Student: The target is the aspartate carbamoyltransferase catalytic chain from Pseudomonadota, possibly just one domain of it: MGAKKQVAAQSQQEFLRASMTELGMTRSAFAQRISVPVKTLDKWMAPANTTDFRNMPDVVWAYVREILEWDSKSV

The starting binder is a nanobody: QVQLVESGGGLVQPGGSLRLSCAASGFTFSSYFMTWVRQAPGKGPEWIATILPLGNTAYDDSTKGRFTISRDNAKNTLYLQMTSLKPEDTALYYCAKLRQGDGQDPLGSIEYRGPGTQVTVSS

Modelled complex:
């Protein structure tokens, strides 16, 4: 099995968008998969220069990476 | 009947190192998020690090770079390697099993915890 294509994320927003695309999930489905309210996901995806933006906790970064890794092995 | 038993704590001088272990039983260890937490006298609990079944990790900023969480799924054991220890690292350290399933909630769903092992960093 060859190497999985790397998610080329530069920002929190780009990482989340790329992850949803890779998993084939809507915003709502992705929020549910990672056990957060859609409103929370929206704050993580907000432009960094807005008052709505929130930093995503390290554990959520790790969890999304785990899900992506699991998905690549389940093919 | 979940059991988590920590060991490896003790008295150590500043700048020293310790390796904590957490022996797990009563559940399928390899399937769960595992977490280290510490609590110093007079303070609330402080999350240190979490490790996921496939080995992805997350750390609190205060210990990042000095502490390393790891797991051995074959031995049902969780580890915390601590280096460059400081007096402010003095605390009761305990491991925790996080909830799985309805609560794939990595943000704070501790289901079970151990009794802890004391780490004291003092000259």

How does it sit on the target?

Tutor: Mainly against a helical stretch. In CDR2, Leu52 lies against the target's Ala62, Tyr63 and Glu66, while Leu54 and Asn56 hydrogen-bond to that glutamate. The binder's Phe33 and Pro106 also meet target Tyr63, and framework Lys64 forms a salt bridge with target Asp58. Numbering is sequential along each chain, not an antibody scheme. Every structure and effect here is predicted, with no binding measurements behind it.

Student: Is binding impaired by the nanobody mutation Asp105→Ser?

Tutor: Yes, it's predicted to be impaired, so the starting design remains the running best. Asp105, in CDR3, only grazes target Ser35, yet the variant has no reliable placement. So slight a contact doesn't explain the loss.

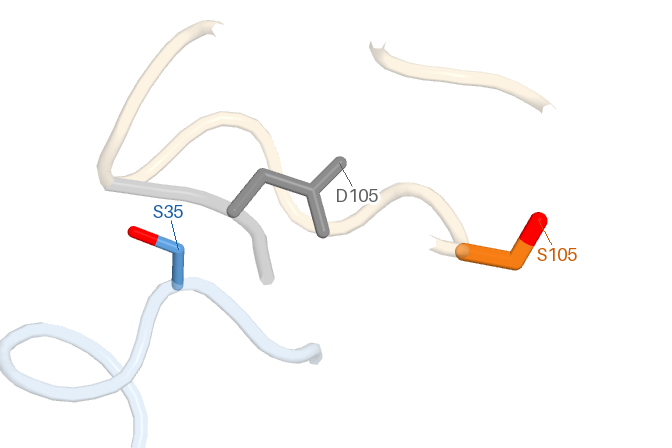
Asp105→Ser near target Ser35, overlaid on the earlier pose, with the old side chain gray, the new one orange and the target blue. In every panel, a dashed line is a polar contact in that particular model; the text counts only contacts that most of the models share.

Student: Can you tell me whether Leu52→Val, Pro53→Leu, Thr57→Ser and Asp105→Glu together improve or worsen binding?

Tutor: They worsen it in the prediction and are dropped. No dependable pose emerges. Of the four original residues, only Leu52 sits firmly against the target, so shortening it may be the cost, but this step doesn't isolate it.

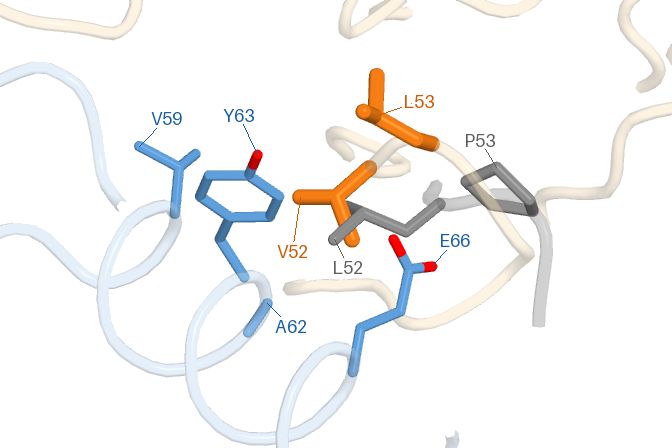
Leu52→Val and Pro53→Leu, with target Val59, Ala62, Tyr63 and Glu66.

Student: How do Gly55→Arg, Asp102→Pro, Gly103→Ser and Gln104→Tyr alter the interaction?

Tutor: The predicted interaction is greatly enhanced, and this becomes the running best. In CDR3, Gln104 offers a backbone hydrogen bond to target Ser35; tyrosine instead bonds to the backbone of target Ile34 and rests on Val36, Val59 and Val60. Pro102 meets target Tyr63, where aspartate has no steady contact. The binder's Arg55 and Ser103 only brush the surface. Covering nonpolar side chains plausibly helps, though the credit belongs to the group.

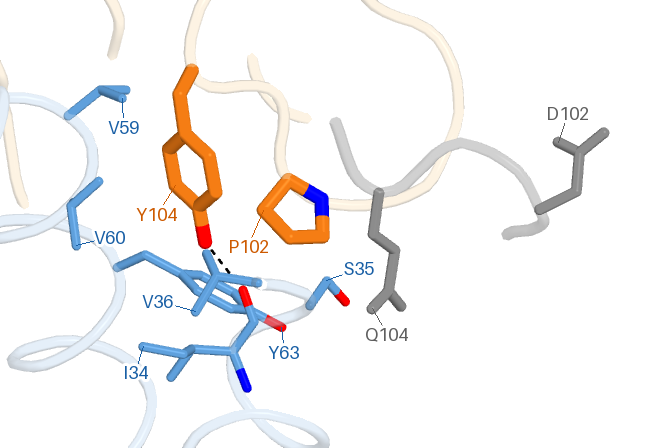
Gln104→Tyr and Asp102→Pro, with the old binder overlaid on the new pose, beside target Ile34, Val36, Val59, Val60 and Tyr63.

Student: Is binding impaired by Ser31→Asp?

Tutor: No, it's predicted to be preserved. Neither residue at this CDR1 position keeps contact with the target, and the running best retains serine.

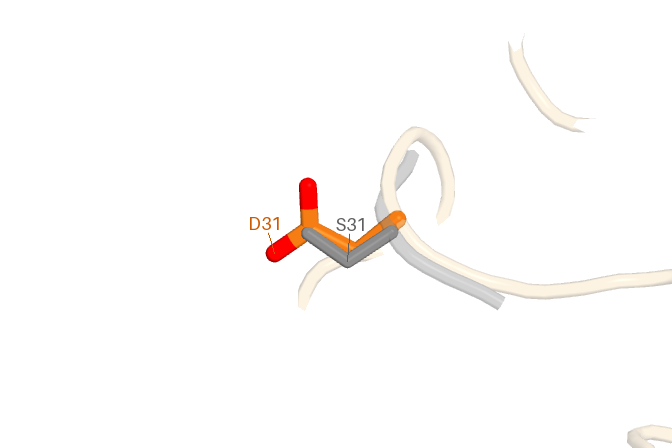
Ser31→Asp, with no target residue near enough to draw.

Student: Do Gln100→Gly, Ser103→Gly, Gly108→Arg and Ser109→Ala improve or worsen binding?

Tutor: They worsen predicted binding sharply and aren't kept. Among these CDR3 residues, only Ser103 even grazes the target, at Val59, yet the variant can't be placed reliably. Adding and removing glycines might change the loop's shape or flexibility.

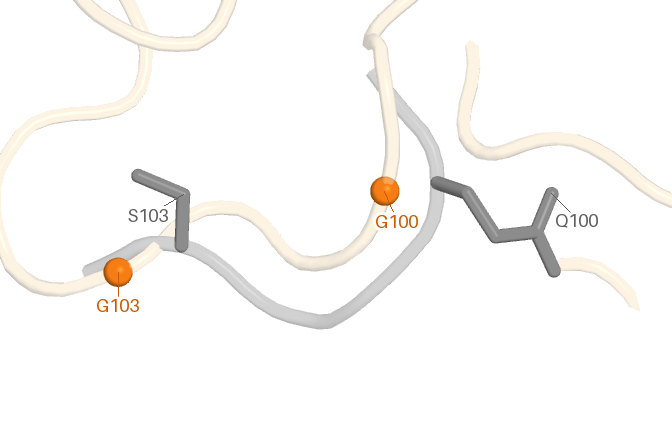
Ser103→Gly and Gln100→Gly, overlaid on the earlier pose, with no target residue near enough to draw.

Student: Tell me how Tyr104→Phe alters the interaction.

Tutor: It leaves the modelled interaction about the same, so tyrosine stays. Phenylalanine gives up the hydrogen bond to target Ile34, but still covers the three valines and also meets target Tyr63. That suggests the ring matters more than the hydroxyl.

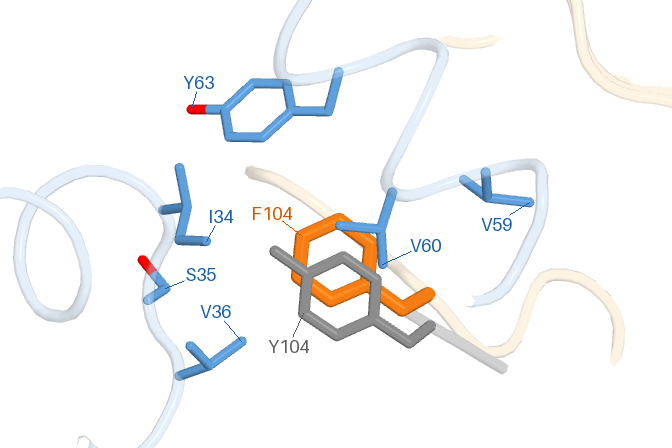
Tyr104→Phe, with target Ile34, Val36, Val59, Val60 and Tyr63.

Student: Does Asn56→Tyr impair binding?

Tutor: Yes, the prediction is weaker binding, so asparagine stays. Asn56 rests on target Ala62 and Arg65 and hydrogen-bonds to Glu66 and Glu69. Tyrosine keeps those partners, bonding to Glu66 through backbone, while binder Arg55 gains a backbone hydrogen bond to Glu66 and a salt bridge with Glu69. The contacts look richer and don't explain the decline.

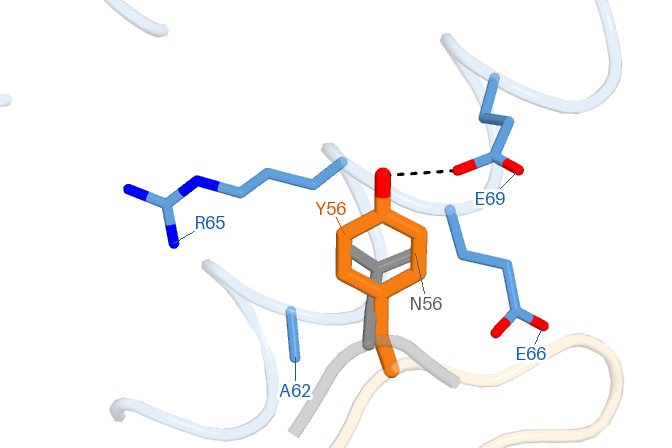
Asn56→Tyr, with target Ala62, Arg65, Glu66 and Glu69.

Student: Can you tell me whether Phe33→Trp improves or worsens binding?

Tutor: It's predicted to improve it, and Trp33 joins the running best. Both rings at this CDR1 position lie against target Tyr63. With the partner unchanged, a reasonable inference is that the broader indole covers it better.

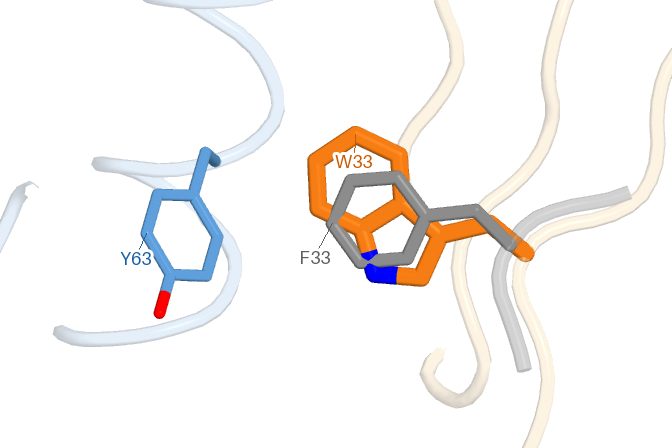
Phe33→Trp beside target Tyr63.

Student: How do Pro53→Thr, Ala58→Pro, Pro102→Val and Tyr104→Arg change the interaction?

Tutor: The computed interaction is greatly diminished, and none is kept. There's no trustworthy pose. Arginine would bring charge to the target's valine patch, and proline could distort the backbone where binder Ala58 meets target Asp58 and Val59. Pro102, which lies against target Tyr63, goes too. Any of these could contribute.

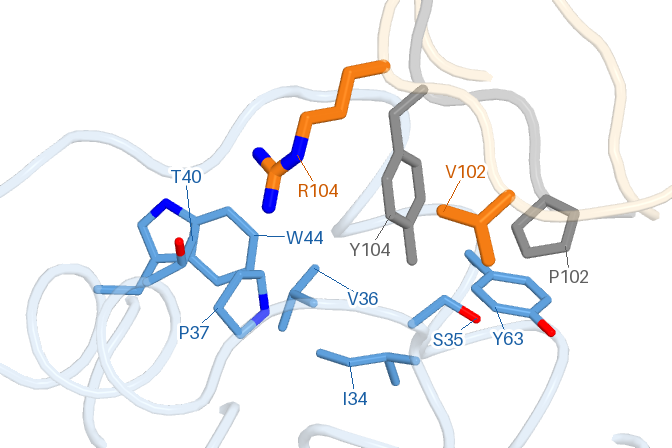
Tyr104→Arg and Pro102→Val, overlaid on the earlier pose, near target Ile34, Ser35, Val36, Trp44 and Tyr63.

Student: Is binding impaired by Trp33→Glu, Leu52→Arg, Arg55→Tyr and Ser103→Ile?

Tutor: Yes, severely in the prediction, so the running best stands. The variant finds no convincing placement. Trp33 and Leu52 both lie against target Tyr63, and making them charged seems likelier to hurt than changing the two peripheral residues, though this step can't separate them.

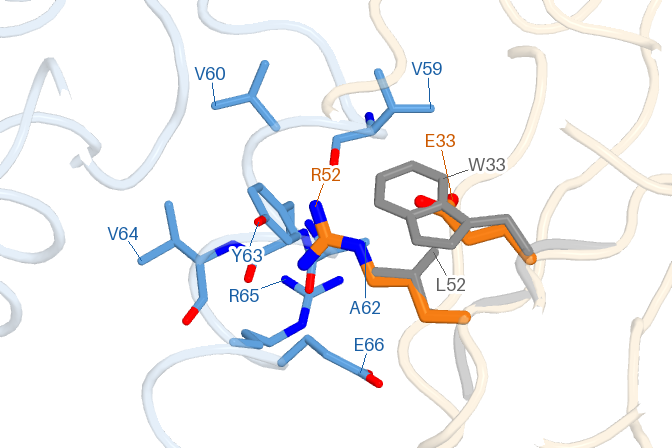
Leu52→Arg and Trp33→Glu, overlaid on the earlier pose, near target Val59, Ala62, Tyr63 and Glu66.

Student: Does Leu52→Arg alone improve or worsen binding?

Tutor: It worsens predicted binding greatly and is discarded. This mutation by itself leaves the pose uncertain. Target Glu66 might look like a partner for arginine, but leucine also fits against Ala62 and Tyr63 there, in a space that probably can't accommodate a long, charged chain.

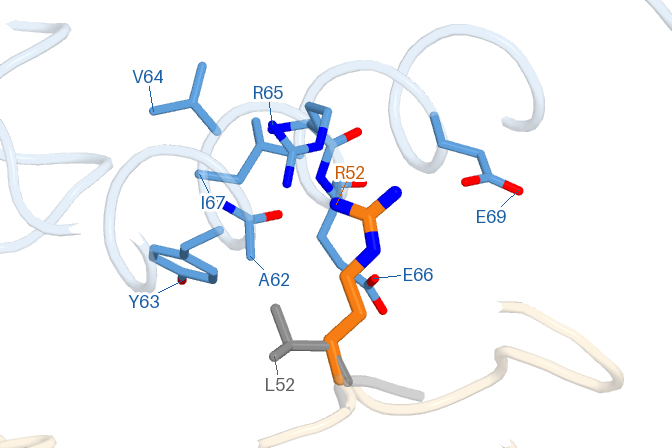
Leu52→Arg, overlaid on the earlier pose, near target Ala62, Tyr63, Arg65 and Glu66.

Student: Tell me how Tyr104→Lys alters the interaction.

Tutor: The modelled interaction is much diminished, so tyrosine stays. Lysine hydrogen-bonds to the backbone of target Ser35, a residue that binder Pro102 now touches too. But the bond to target Ile34 is gone, as is the contact with the valines and Tyr63. Since phenylalanine is tolerated, losing the ring's nonpolar coverage is the likely cost.

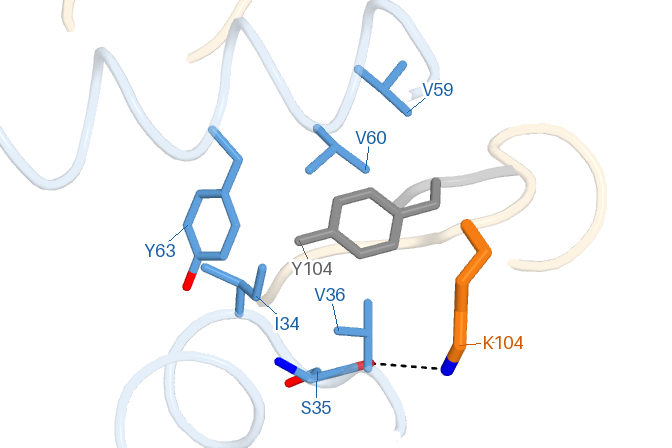
Tyr104→Lys, with target Ile34, Ser35, Val36, Val59, Val60 and Tyr63.

Student: Do Trp33→Phe, Arg55→Gly, Pro102→Asp and Tyr104→Phe impair binding?

Tutor: Yes, heavily by prediction, and they're set aside. No reliable pose results. Phe104 is neutral alone, so suspicion falls on the reversions, particularly those removing Trp33 and Pro102 from against target Tyr63. Their separate shares are unknown.

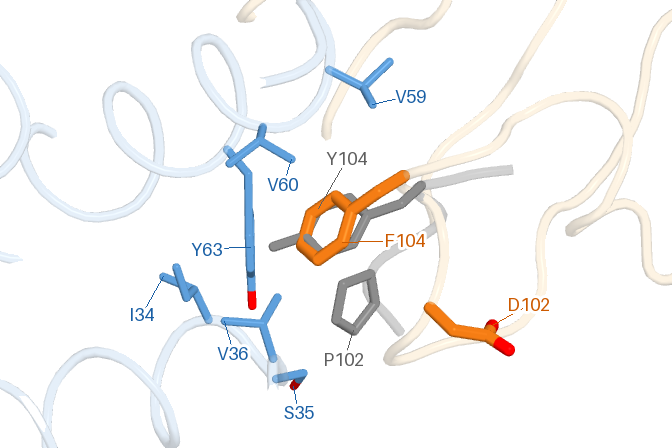
Tyr104→Phe and Pro102→Asp, with target Ile34, Val36, Val59, Val60 and Tyr63.

Student: Can you tell me whether the binder's Tyr59→Phe improves or worsens binding?

Tutor: Neither; the prediction looks neutral, and tyrosine stays. This CDR2 position hydrogen-bonds to target Asp58 through its backbone, which needs no hydroxyl. Meanwhile, target Val59 loses contact with binder Trp47 and gains it with Trp33.

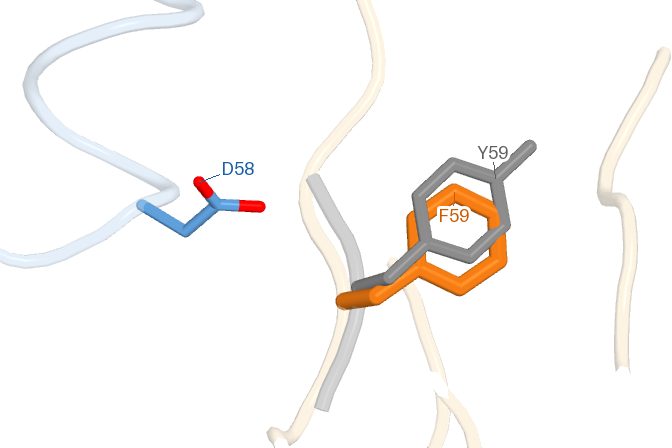
Tyr59→Phe beside target Asp58.

Student: How do Ser30→Arg, Trp33→Phe, Gln100→Gly and Gly101→Asp alter the interaction?

Tutor: The predicted interaction is greatly diminished, so the running best holds. Binder positions 30, 100 and 101 make no steady contact before or after, and Phe33 still meets target Tyr63. However, binder Tyr104 trades target Ile34 and Val59 for Trp44 and Pro57, and that valine meets binder Pro106 instead of Trp47. A rearranged CDR3 may be compounding the loss of tryptophan.

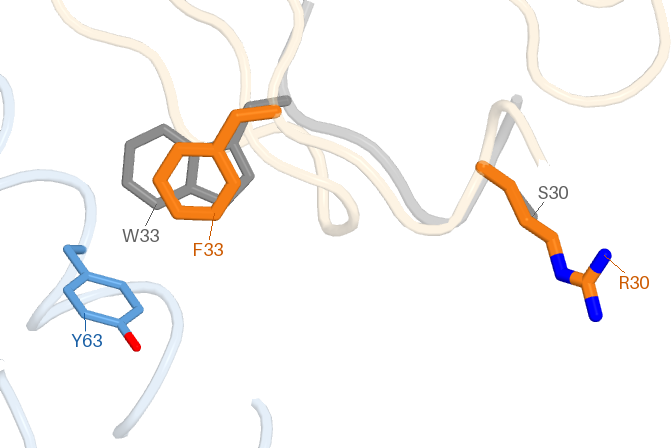
Trp33→Phe and Ser30→Arg, with target Tyr63.

Student: Is binding impaired by Leu52→Ile?

Tutor: Yes, it's predicted to be severely impaired, and leucine stays. Where leucine nestles against target Ala62, Tyr63 and Glu66, isoleucine yields no dependable pose. The two are equally large and both nonpolar, but isoleucine branches nearer the backbone, so shape appears to matter here.

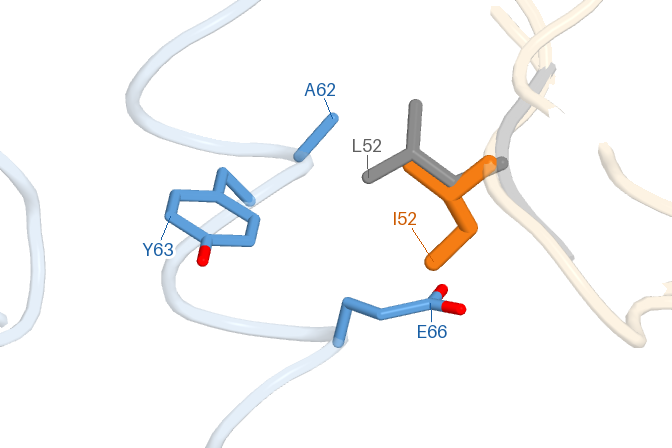
Leu52→Ile, overlaid on the earlier pose, with target Ala62, Tyr63 and Glu66.

Student: Which design comes out best overall?

Tutor: The one carrying Phe33→Trp, Gly55→Arg, Asp102→Pro, Gly103→Ser and Gln104→Tyr. It has a confidently modelled interface and is predicted to bind far better than the start: QVQLVESGGGLVQPGGSLRLSCAASGFTFSSYWMTWVRQAPGKGPEWIATILPLRNTAYDDSTKGRFTISRDNAKNTLYLQMTSLKPEDTALYYCAKLRQGPSYDPLGSIEYRGPGTQVTVSS

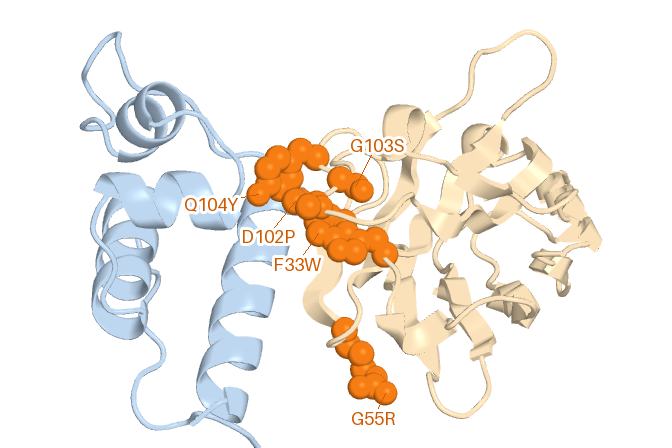
The final complex, with the target pale blue, the binder pale orange and side chains that differ from the start as orange spheres.

Student: So what does this target want from a binder?

Tutor: The predictions favor well-fitted nonpolar cover for its Tyr63 and the patch of Val36, Val59 and Val60. On the binder, that means tyrosine or phenylalanine at 104, tryptophan at 33 and specifically leucine at 52. Pro102 joins them, although its contribution is never isolated.

Around that core, the favored design keeps Leu54 and Asn56 hydrogen-bonded to target Glu66, with Asn56 also reaching Glu69. The binder's Lys64 and Tyr59 backbone engage target Asp58.

The predictions argue against lysine at binder position 104, arginine or isoleucine at 52, and tyrosine at 56. They also suggest caution with CDR3 residues such as Asp105, which can matter while hardly touching the target.